The binder, an antibody Fv, covers a largely hydrophobic surface of a MoaD/ThiS family protein from Nocardia. This surface spans short stretches of strand, the loops beside them and the C-terminal tail.

Target sequence: MTTVTFTVPPSWNTETPMTELSCEATTVGEALTWFCDRYPVLQKRFMTDDRRIAAWALVCLNHIDVRTLHGLDTPITHPGSEIQLLAALMGG

Starting Fv: VH: QVQLQESGPGLVKPSQTLSLTCSFSGFSDEELDGALGWIRQPSGKGLEWLAYIDEDDETNYNPSLKSRLTISKDTSKNQVSLKITSVTAADTAVYFCARVDARGLDYWGQGTLVTVSS VL: DIQMTQSTSSLSASVGDRVTITCRASQRIDNNLAWYQQKPGKAVKLLIYYASFLMSGVPSRFSGSGSGTDYTLTISSLQQEDFATYFCQQLYDESSTFGQGTKLEIK

Folding the sequences together gives this model.
Amino acid sequence: MTTVTFTVPPSWNTETPMTELSCEATTVGEALTWFCDRYPVLQKRFMTDDRRIAAWALVCLNHIDVRTLHGLDTPITHPGSEIQLLAALMGG
Amino acid sequence: QVQLQESGPGLVKPSQTLSLTCSFSGFSDEELDGALGWIRQPSGKGLEWLAYIDEDDETNYNPSLKSRLTISKDTSKNQVSLKITSVTAADTAVYFCARVDARGLDYWGQGTLVTVSS
Amino acid sequence: DIQMTQSTSSLSASVGDRVTITCRASQRIDNNLAWYQQKPGKAVKLLIYYASFLMSGVPSRFSGSGSGTDYTLTISSLQQEDFATYFCQQLYDESSTFGQGTKLEIK
């Protein structure tokens, strides 16, 4: 079990105040579940209703896109790990 | 097996409406969560973004072309369509369909040539 | 619209060379930039997204870097199959503009 800290877009603070951005988790999926349970208004920014990573979001563990690893099953093995939530403003 | 296939008229006369269709197959459910979009490339020139429509029917249009573009989706046929009104010779190009998500345009069709000529 | 400039339209290099292709945005785009490879007769291929993330299946000789307005695509040891035209695209706003392209010719 490893402490992980979230980094999120600053604009998300205007939707809900975020005072707690660290949790204990063994996988990225566990950490994201904690985040969505703690801040449910933000879930649709980066997760689908069935808890998959949203198409318009990137989730990075220690600056590596988890889609290039094991997705939600990616293990968190290093203390002080960071999960970066990036919600791209897709222009098209 | 993942496929995107563009279909278009080949030749369109000036002032008419150009209609394009993209048929898609072989994507997993997760791969379909993004959007399908259109890009064009005039001969010997660069790429120009046109539009997308996503799984929630949210649309995006290139602002410089928005007044002439309509994108739509027929989920029963696995098709996305683009219409361009009032075409001129400047609309002559190869038109590509692609899948779009947070990464960008990660799967492209082979393209279909449309020529606008009298 | 955000303009994307690839100042070099054509570049010649030899197999084994290190090649760098540049792309400049008219304003900051916060790493919302992708690189594409276009070869005649083949589908366009996404190589790099979010300025530096390599797409699955893309050879490790390709890398992306940059920040703010200035971005680069690097091929560390050029191969014969890397002959292509390379485009950048900003994905920061709704215009989603492409650079004009850089044609890489292998001697």

All structures and outcomes described here come from computational prediction, not from measurement. Residues are numbered sequentially along each chain, not by an antibody scheme. Each variant is made from, and compared with, the best design so far, called the parent.

## Variant 1: heavy-chain Y61T + A102V

Heavy-chain Y61, in CDR-H2, has no persistent contact with the target. Heavy-chain A102, in CDR-H3, forms a backbone-to-backbone hydrogen bond with target A55 and nestles against target W56, A57 and L58. Together, Y61T + A102V is predicted to destabilize the complex severely, and the pair is dropped. No reliable binding mode emerges. A branched valine may crowd the close backbone approach that alanine allows, although the two substitutions are not separated here.

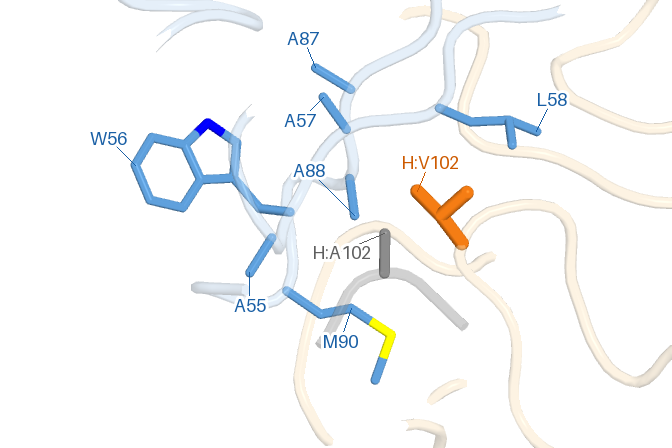
Heavy-chain A102V beside target A55, W56, A57 and L58, with the old side chain in gray, the new one in orange and target residues in blue. In every panel, a dashed line is a polar contact in that particular model; only those that persist from model to model count as bonds in the text.

## Variant 2: heavy-chain Y61N

Y61N alone puts a small amide in place of the same noncontacting tyrosine. Predicted stability is essentially unchanged, and the parent stays. Asparagine also makes no lasting contact, suggesting that the interface does not need a ring here.

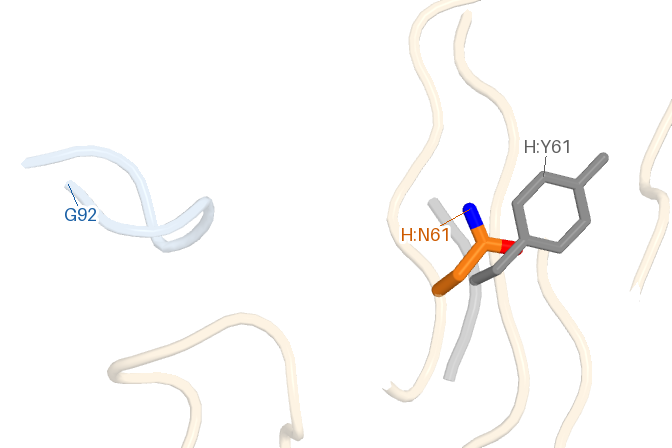
Heavy-chain Y61N, shown with target G92.

## Variant 3: light-chain Y49K

Light-chain Y49, a framework residue, lies against target L58 and D65 and hydrogen-bonds to the latter. Lysine is predicted to destabilize the complex greatly and is rejected. The Fv can no longer be placed with confidence. Although lysine could in principle pair with the aspartate, it probably cannot replace a ring that covers leucine while positioning a hydroxyl.

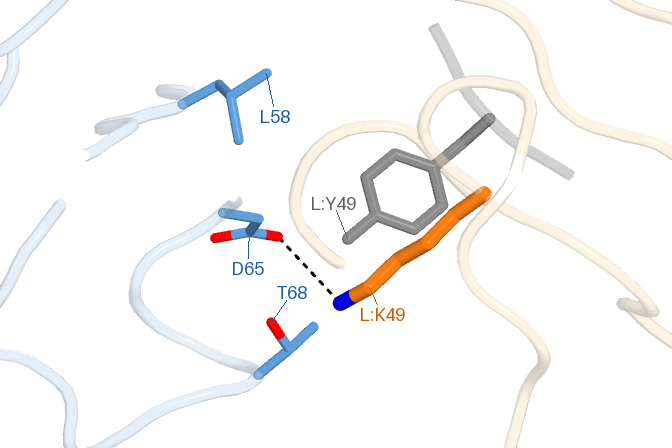
Light-chain Y49K with target L58, D65 and T68.

## Variant 4: light-chain Y92H

In CDR-L3, light-chain Y92 only grazes target L89. The smaller, more polar histidine is predicted to be neutral and is not adopted. It has no steady target contact, but there is apparently little to lose here in this parent.

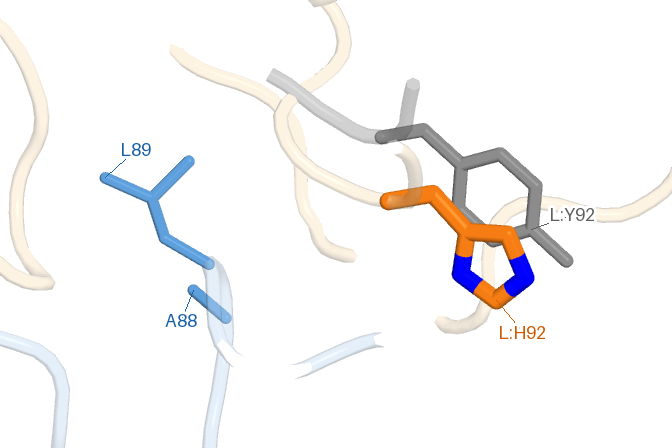
Light-chain Y92H with target A88 and L89.

## Variant 5: light-chain F53P

Light-chain F53, in CDR-L2, rests on target C60 and D65. The model predicts that proline destabilizes the complex, so phenylalanine remains. The variant's binding geometry is uncertain. Proline removes the aromatic surface and restricts the backbone, and either effect could account for the loss.

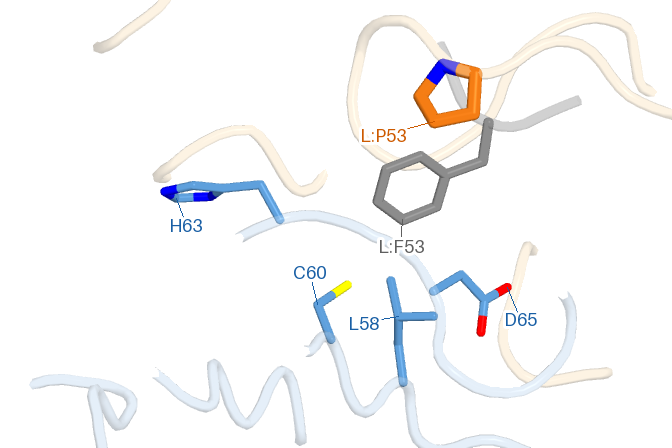
Light-chain F53P with target L58, C60, H63 and D65.

## Variant 6: heavy-chain D33W

Heavy-chain D33, in CDR-H1, forms a salt bridge with target R52. Replacing it with tryptophan is predicted to destabilize the complex, and the parent is kept. No dependable pose is obtained. Loss of the charge pair is a likely cause, perhaps compounded by the bulk of the indole.

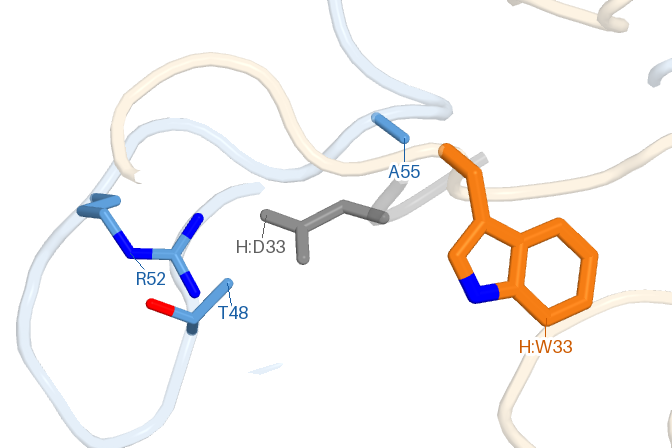
Heavy-chain D33W superimposed on the parent's pose, with target T48, R52 and A55.

## Variant 7: heavy-chain V100F

Heavy-chain V100, in CDR-H3, contacts target W56. Phenylalanine is predicted to stabilize the complex, and this variant becomes the parent. The new ring lies against target L89 in the tail instead, while heavy-chain Y52 also loses its contact with target W56. The longer hydrophobic side chain plausibly buries enough of the tail leucine to outweigh these losses.

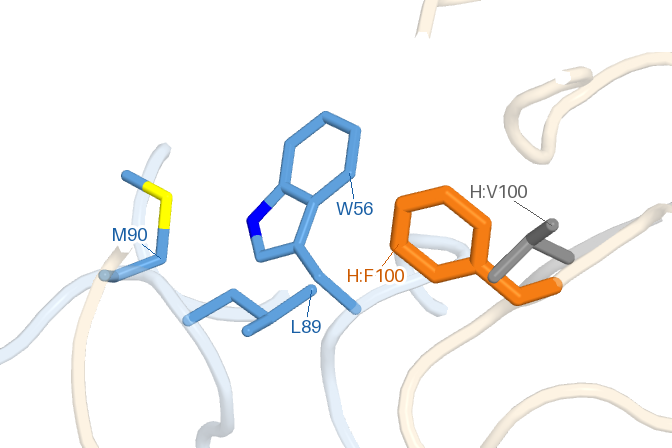
Heavy-chain V100F with target W56, L89 and M90.

## Variant 8: heavy-chain A102V + light-chain Y50H

In the new parent, heavy-chain A102 keeps its hydrogen bond to target A55 and its fit against target W56, A57 and L58. Light-chain Y50, in CDR-L2, touches target L86. The paired change to valine and histidine is predicted to be strongly destabilizing and is discarded. The model finds no convincing arrangement. Both variants containing A102V fare badly, which hints at crowding, but weaker coverage of the leucine by histidine could also contribute.

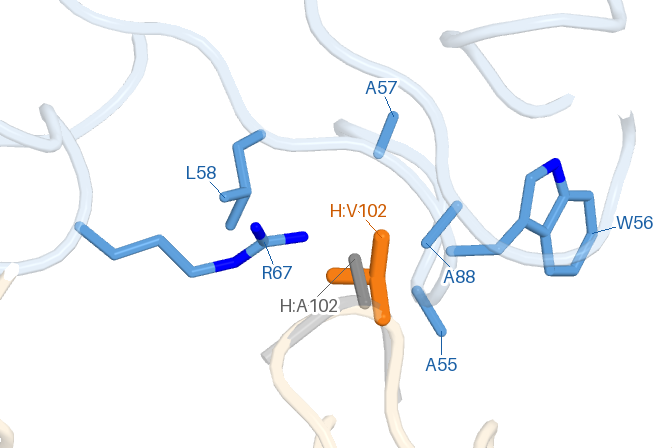
Heavy-chain A102V overlaid on the parent's pose, with target A55, W56, A57 and L58.

## Variant 9: heavy-chain F100D

F100D exchanges the ring that covers target L89 for a short carboxylate. A large destabilization is predicted, and phenylalanine is retained. The new contacts cannot be assigned reliably. Since both valine and phenylalanine do better, this position appears to need a nonpolar side chain, consistent with the cost of burying a charge.

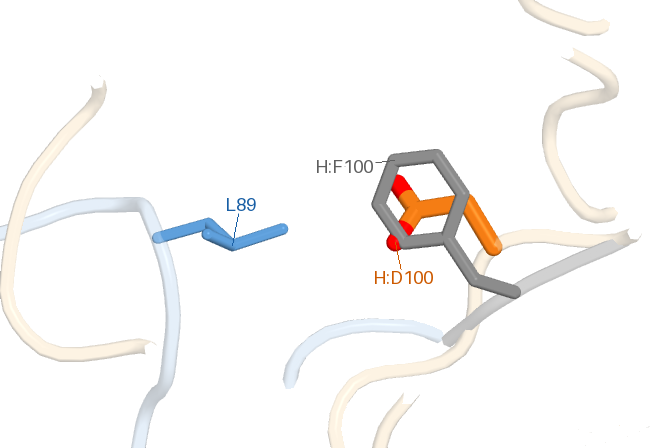
Heavy-chain F100D placed on the parent's pose, with target L89.

## Variant 10: light-chain D93S

Light-chain D93, in CDR-L3, makes marginal contact with target L89. Serine leaves the predicted stability about where it was and is not carried forward. It brushes target L89, G91 and G92, and heavy-chain F100 gains contact with target W56, but these additions bring no evident benefit.

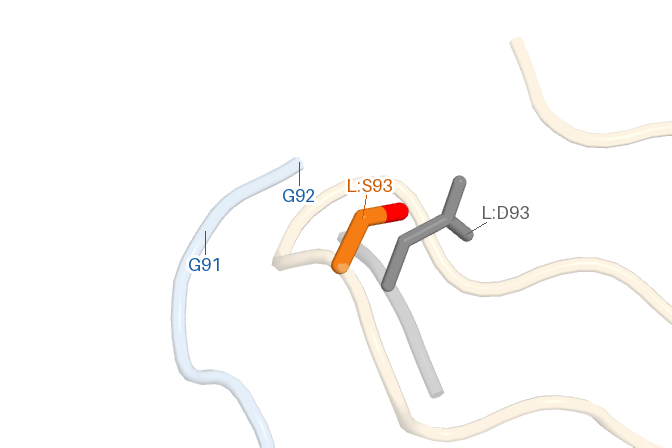
Light-chain D93S with target G91 and G92.

## Variant 11: light-chain D93T

The same aspartate, at the edge of target L89, now becomes threonine. The complex is predicted to be neither stabilized nor destabilized, so the parent stands. Threonine skims that leucine, and light-chain E94 settles against it. Taken with serine, this suggests that the charge at light-chain position 93 matters little.

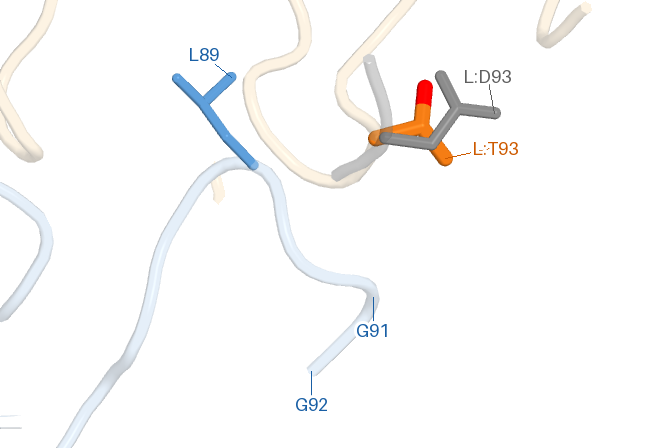
Light-chain D93T with target L89, G91 and G92.

## Variant 12: light-chain Y92E

In the current parent, light-chain Y92 lies against the target's last residue, G92. Glutamate is predicted to destabilize the complex and is set aside. It loses that contact and only just reaches target L89. Histidine's neutrality in the earlier parent fits a preference for a ring, or a penalty for negative charge near the target's C-terminus, though the different parents limit the comparison.

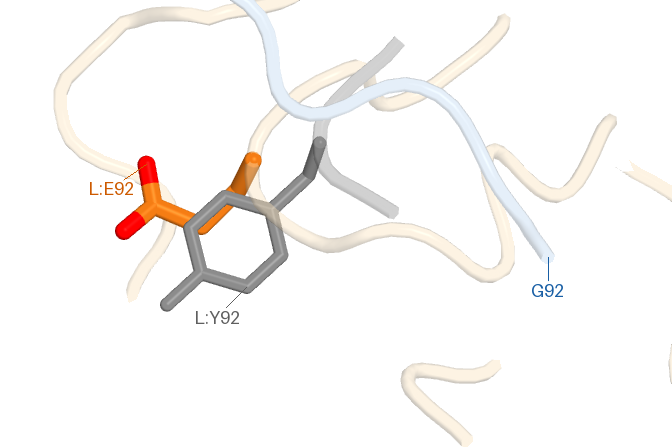
Light-chain Y92E with target G92.

## Variant 13: heavy-chain G34L

Heavy-chain G34, in CDR-H1, has only a glancing contact with target A55. Introducing leucine is predicted to destabilize the complex sharply, and glycine stays. No trustworthy pose results. There may be no room for a large side chain, or the loop may rely on a backbone conformation that favors glycine.

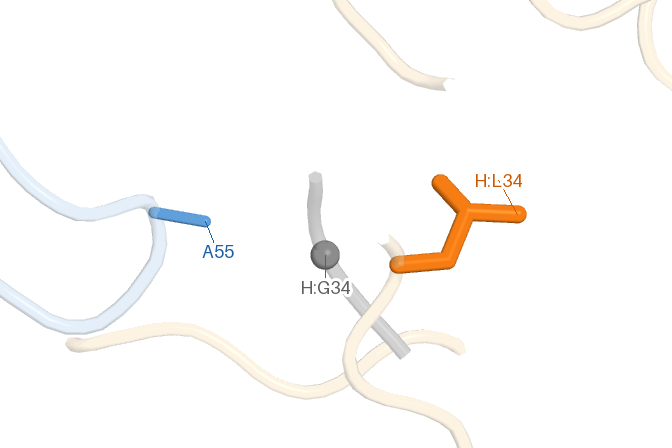
Heavy-chain G34L with target A55.

## Variant 14: heavy-chain D29R + light-chain E94K

These substitutions reverse the charges of heavy-chain D29, in CDR-H1, and light-chain E94, in CDR-L3, neither of which steadily contacts the target. The pair is predicted to stabilize the complex, and both pass into the new parent. The lysine lightly touches target L89, the arginine sits near the like-charged target R52, and heavy-chain F100 gains contact with target W56. These contacts do not readily explain the result: the arginines should repel, and the same tryptophan contact brings no gain in variant 10. A shift in overall charge may help, but neither substitution can be credited alone.

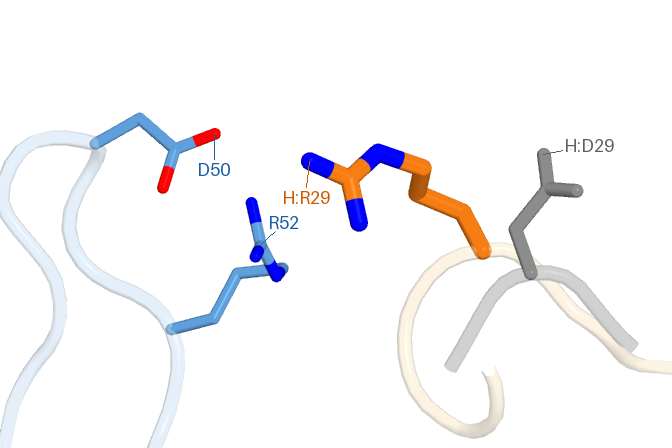
Heavy-chain D29R with target D50 and R52.

## Variant 15: light-chain L91I

Light-chain L91, in CDR-L3, shares a backbone hydrogen bond with target L89. Its isomer isoleucine has no appreciable predicted effect on stability, and leucine is kept. The hydrogen bond persists, and a contact with target A88 appears. An interaction made through the main chain is presumably tolerant of such a conservative exchange.

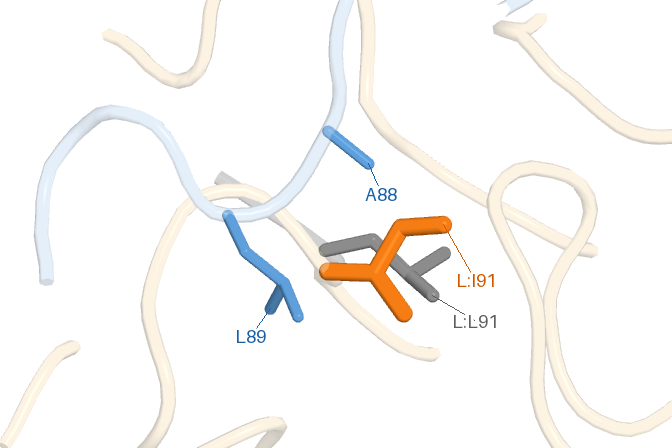
Light-chain L91I with target A88 and L89.

## Variant 16: light-chain N32W

Light-chain N32, in CDR-L1, scarcely reaches target A87 and A88. Tryptophan is predicted to stabilize the complex greatly and is adopted. Its indole spreads across target L58, L86, A87 and A88. The gain probably comes from burying a hydrophobic patch that the small, polar asparagine leaves poorly covered.

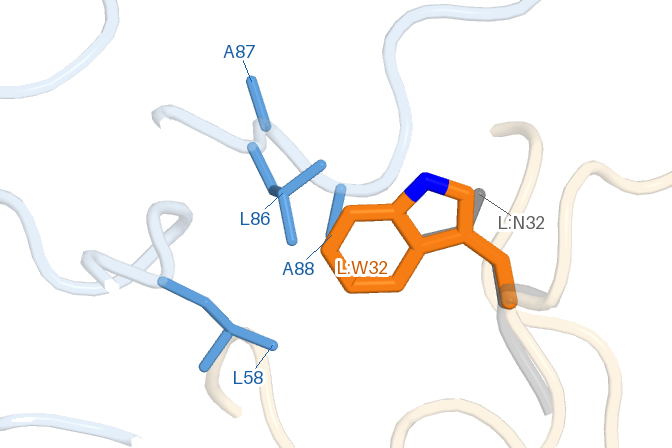
Light-chain N32W with target L58, L86, A87 and A88.

## The resulting design

Variant 16 is the best design overall, and its complex is predicted to be far more stable than the starting one. It carries heavy-chain D29R + V100F and light-chain N32W + E94K.

Final Fv: VH: QVQLQESGPGLVKPSQTLSLTCSFSGFSREELDGALGWIRQPSGKGLEWLAYIDEDDETNYNPSLKSRLTISKDTSKNQVSLKITSVTAADTAVYFCARFDARGLDYWGQGTLVTVSS VL: DIQMTQSTSSLSASVGDRVTITCRASQRIDNWLAWYQQKPGKAVKLLIYYASFLMSGVPSRFSGSGSGTDYTLTISSLQQEDFATYFCQQLYDKSSTFGQGTKLEIK

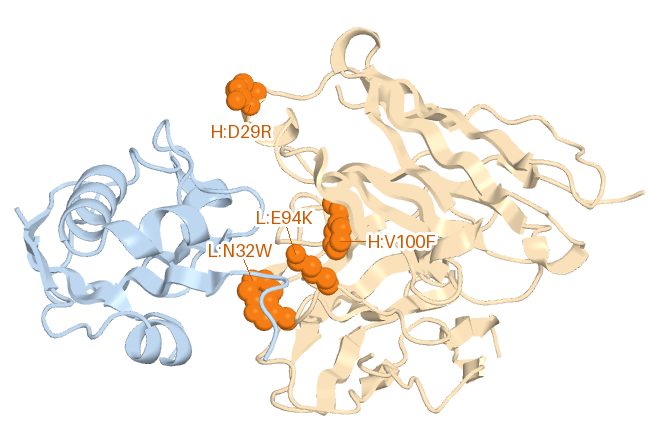
The whole final complex, with the target in pale blue, the binder in pale orange and side chains that differ from the start as orange spheres.

## What the predictions favor

The predictions favor aromatic side chains over the target's hydrophobic strands and tail. Tryptophan at light-chain 32 covers target L58 and L86 through A88, and phenylalanine at heavy-chain 100 spans target W56 and L89. Light-chain Y49 and F53 extend this coverage to target C60 and D65, with the tyrosine adding a hydrogen bond, while light-chain Y50 lies over target L58 and L86.

Polar contacts complete the modelled interface. Heavy-chain D33 supplies an acidic partner for target R52, and heavy-chain E55, never varied, hydrogen-bonds to target W56. Backbone hydrogen bonds join heavy-chain A102 to target A55, light-chain L91 to target L89, and light-chain Y92 to target M90 and G91. Basic residues at heavy-chain 29 and light-chain 94 are favored as a pair, for unclear reasons, whereas heavy-chain 61 and light-chain 91 and 93 tolerate the single substitutions tried.

The predictions argue against charge at heavy-chain 100, lysine at light-chain 49, glutamate at light-chain 92, proline at light-chain 53, and trading the salt bridge at heavy-chain 33 for bulk. Near target A55 they favor staying small, with glycine at heavy-chain 34 and probably alanine at heavy-chain 102.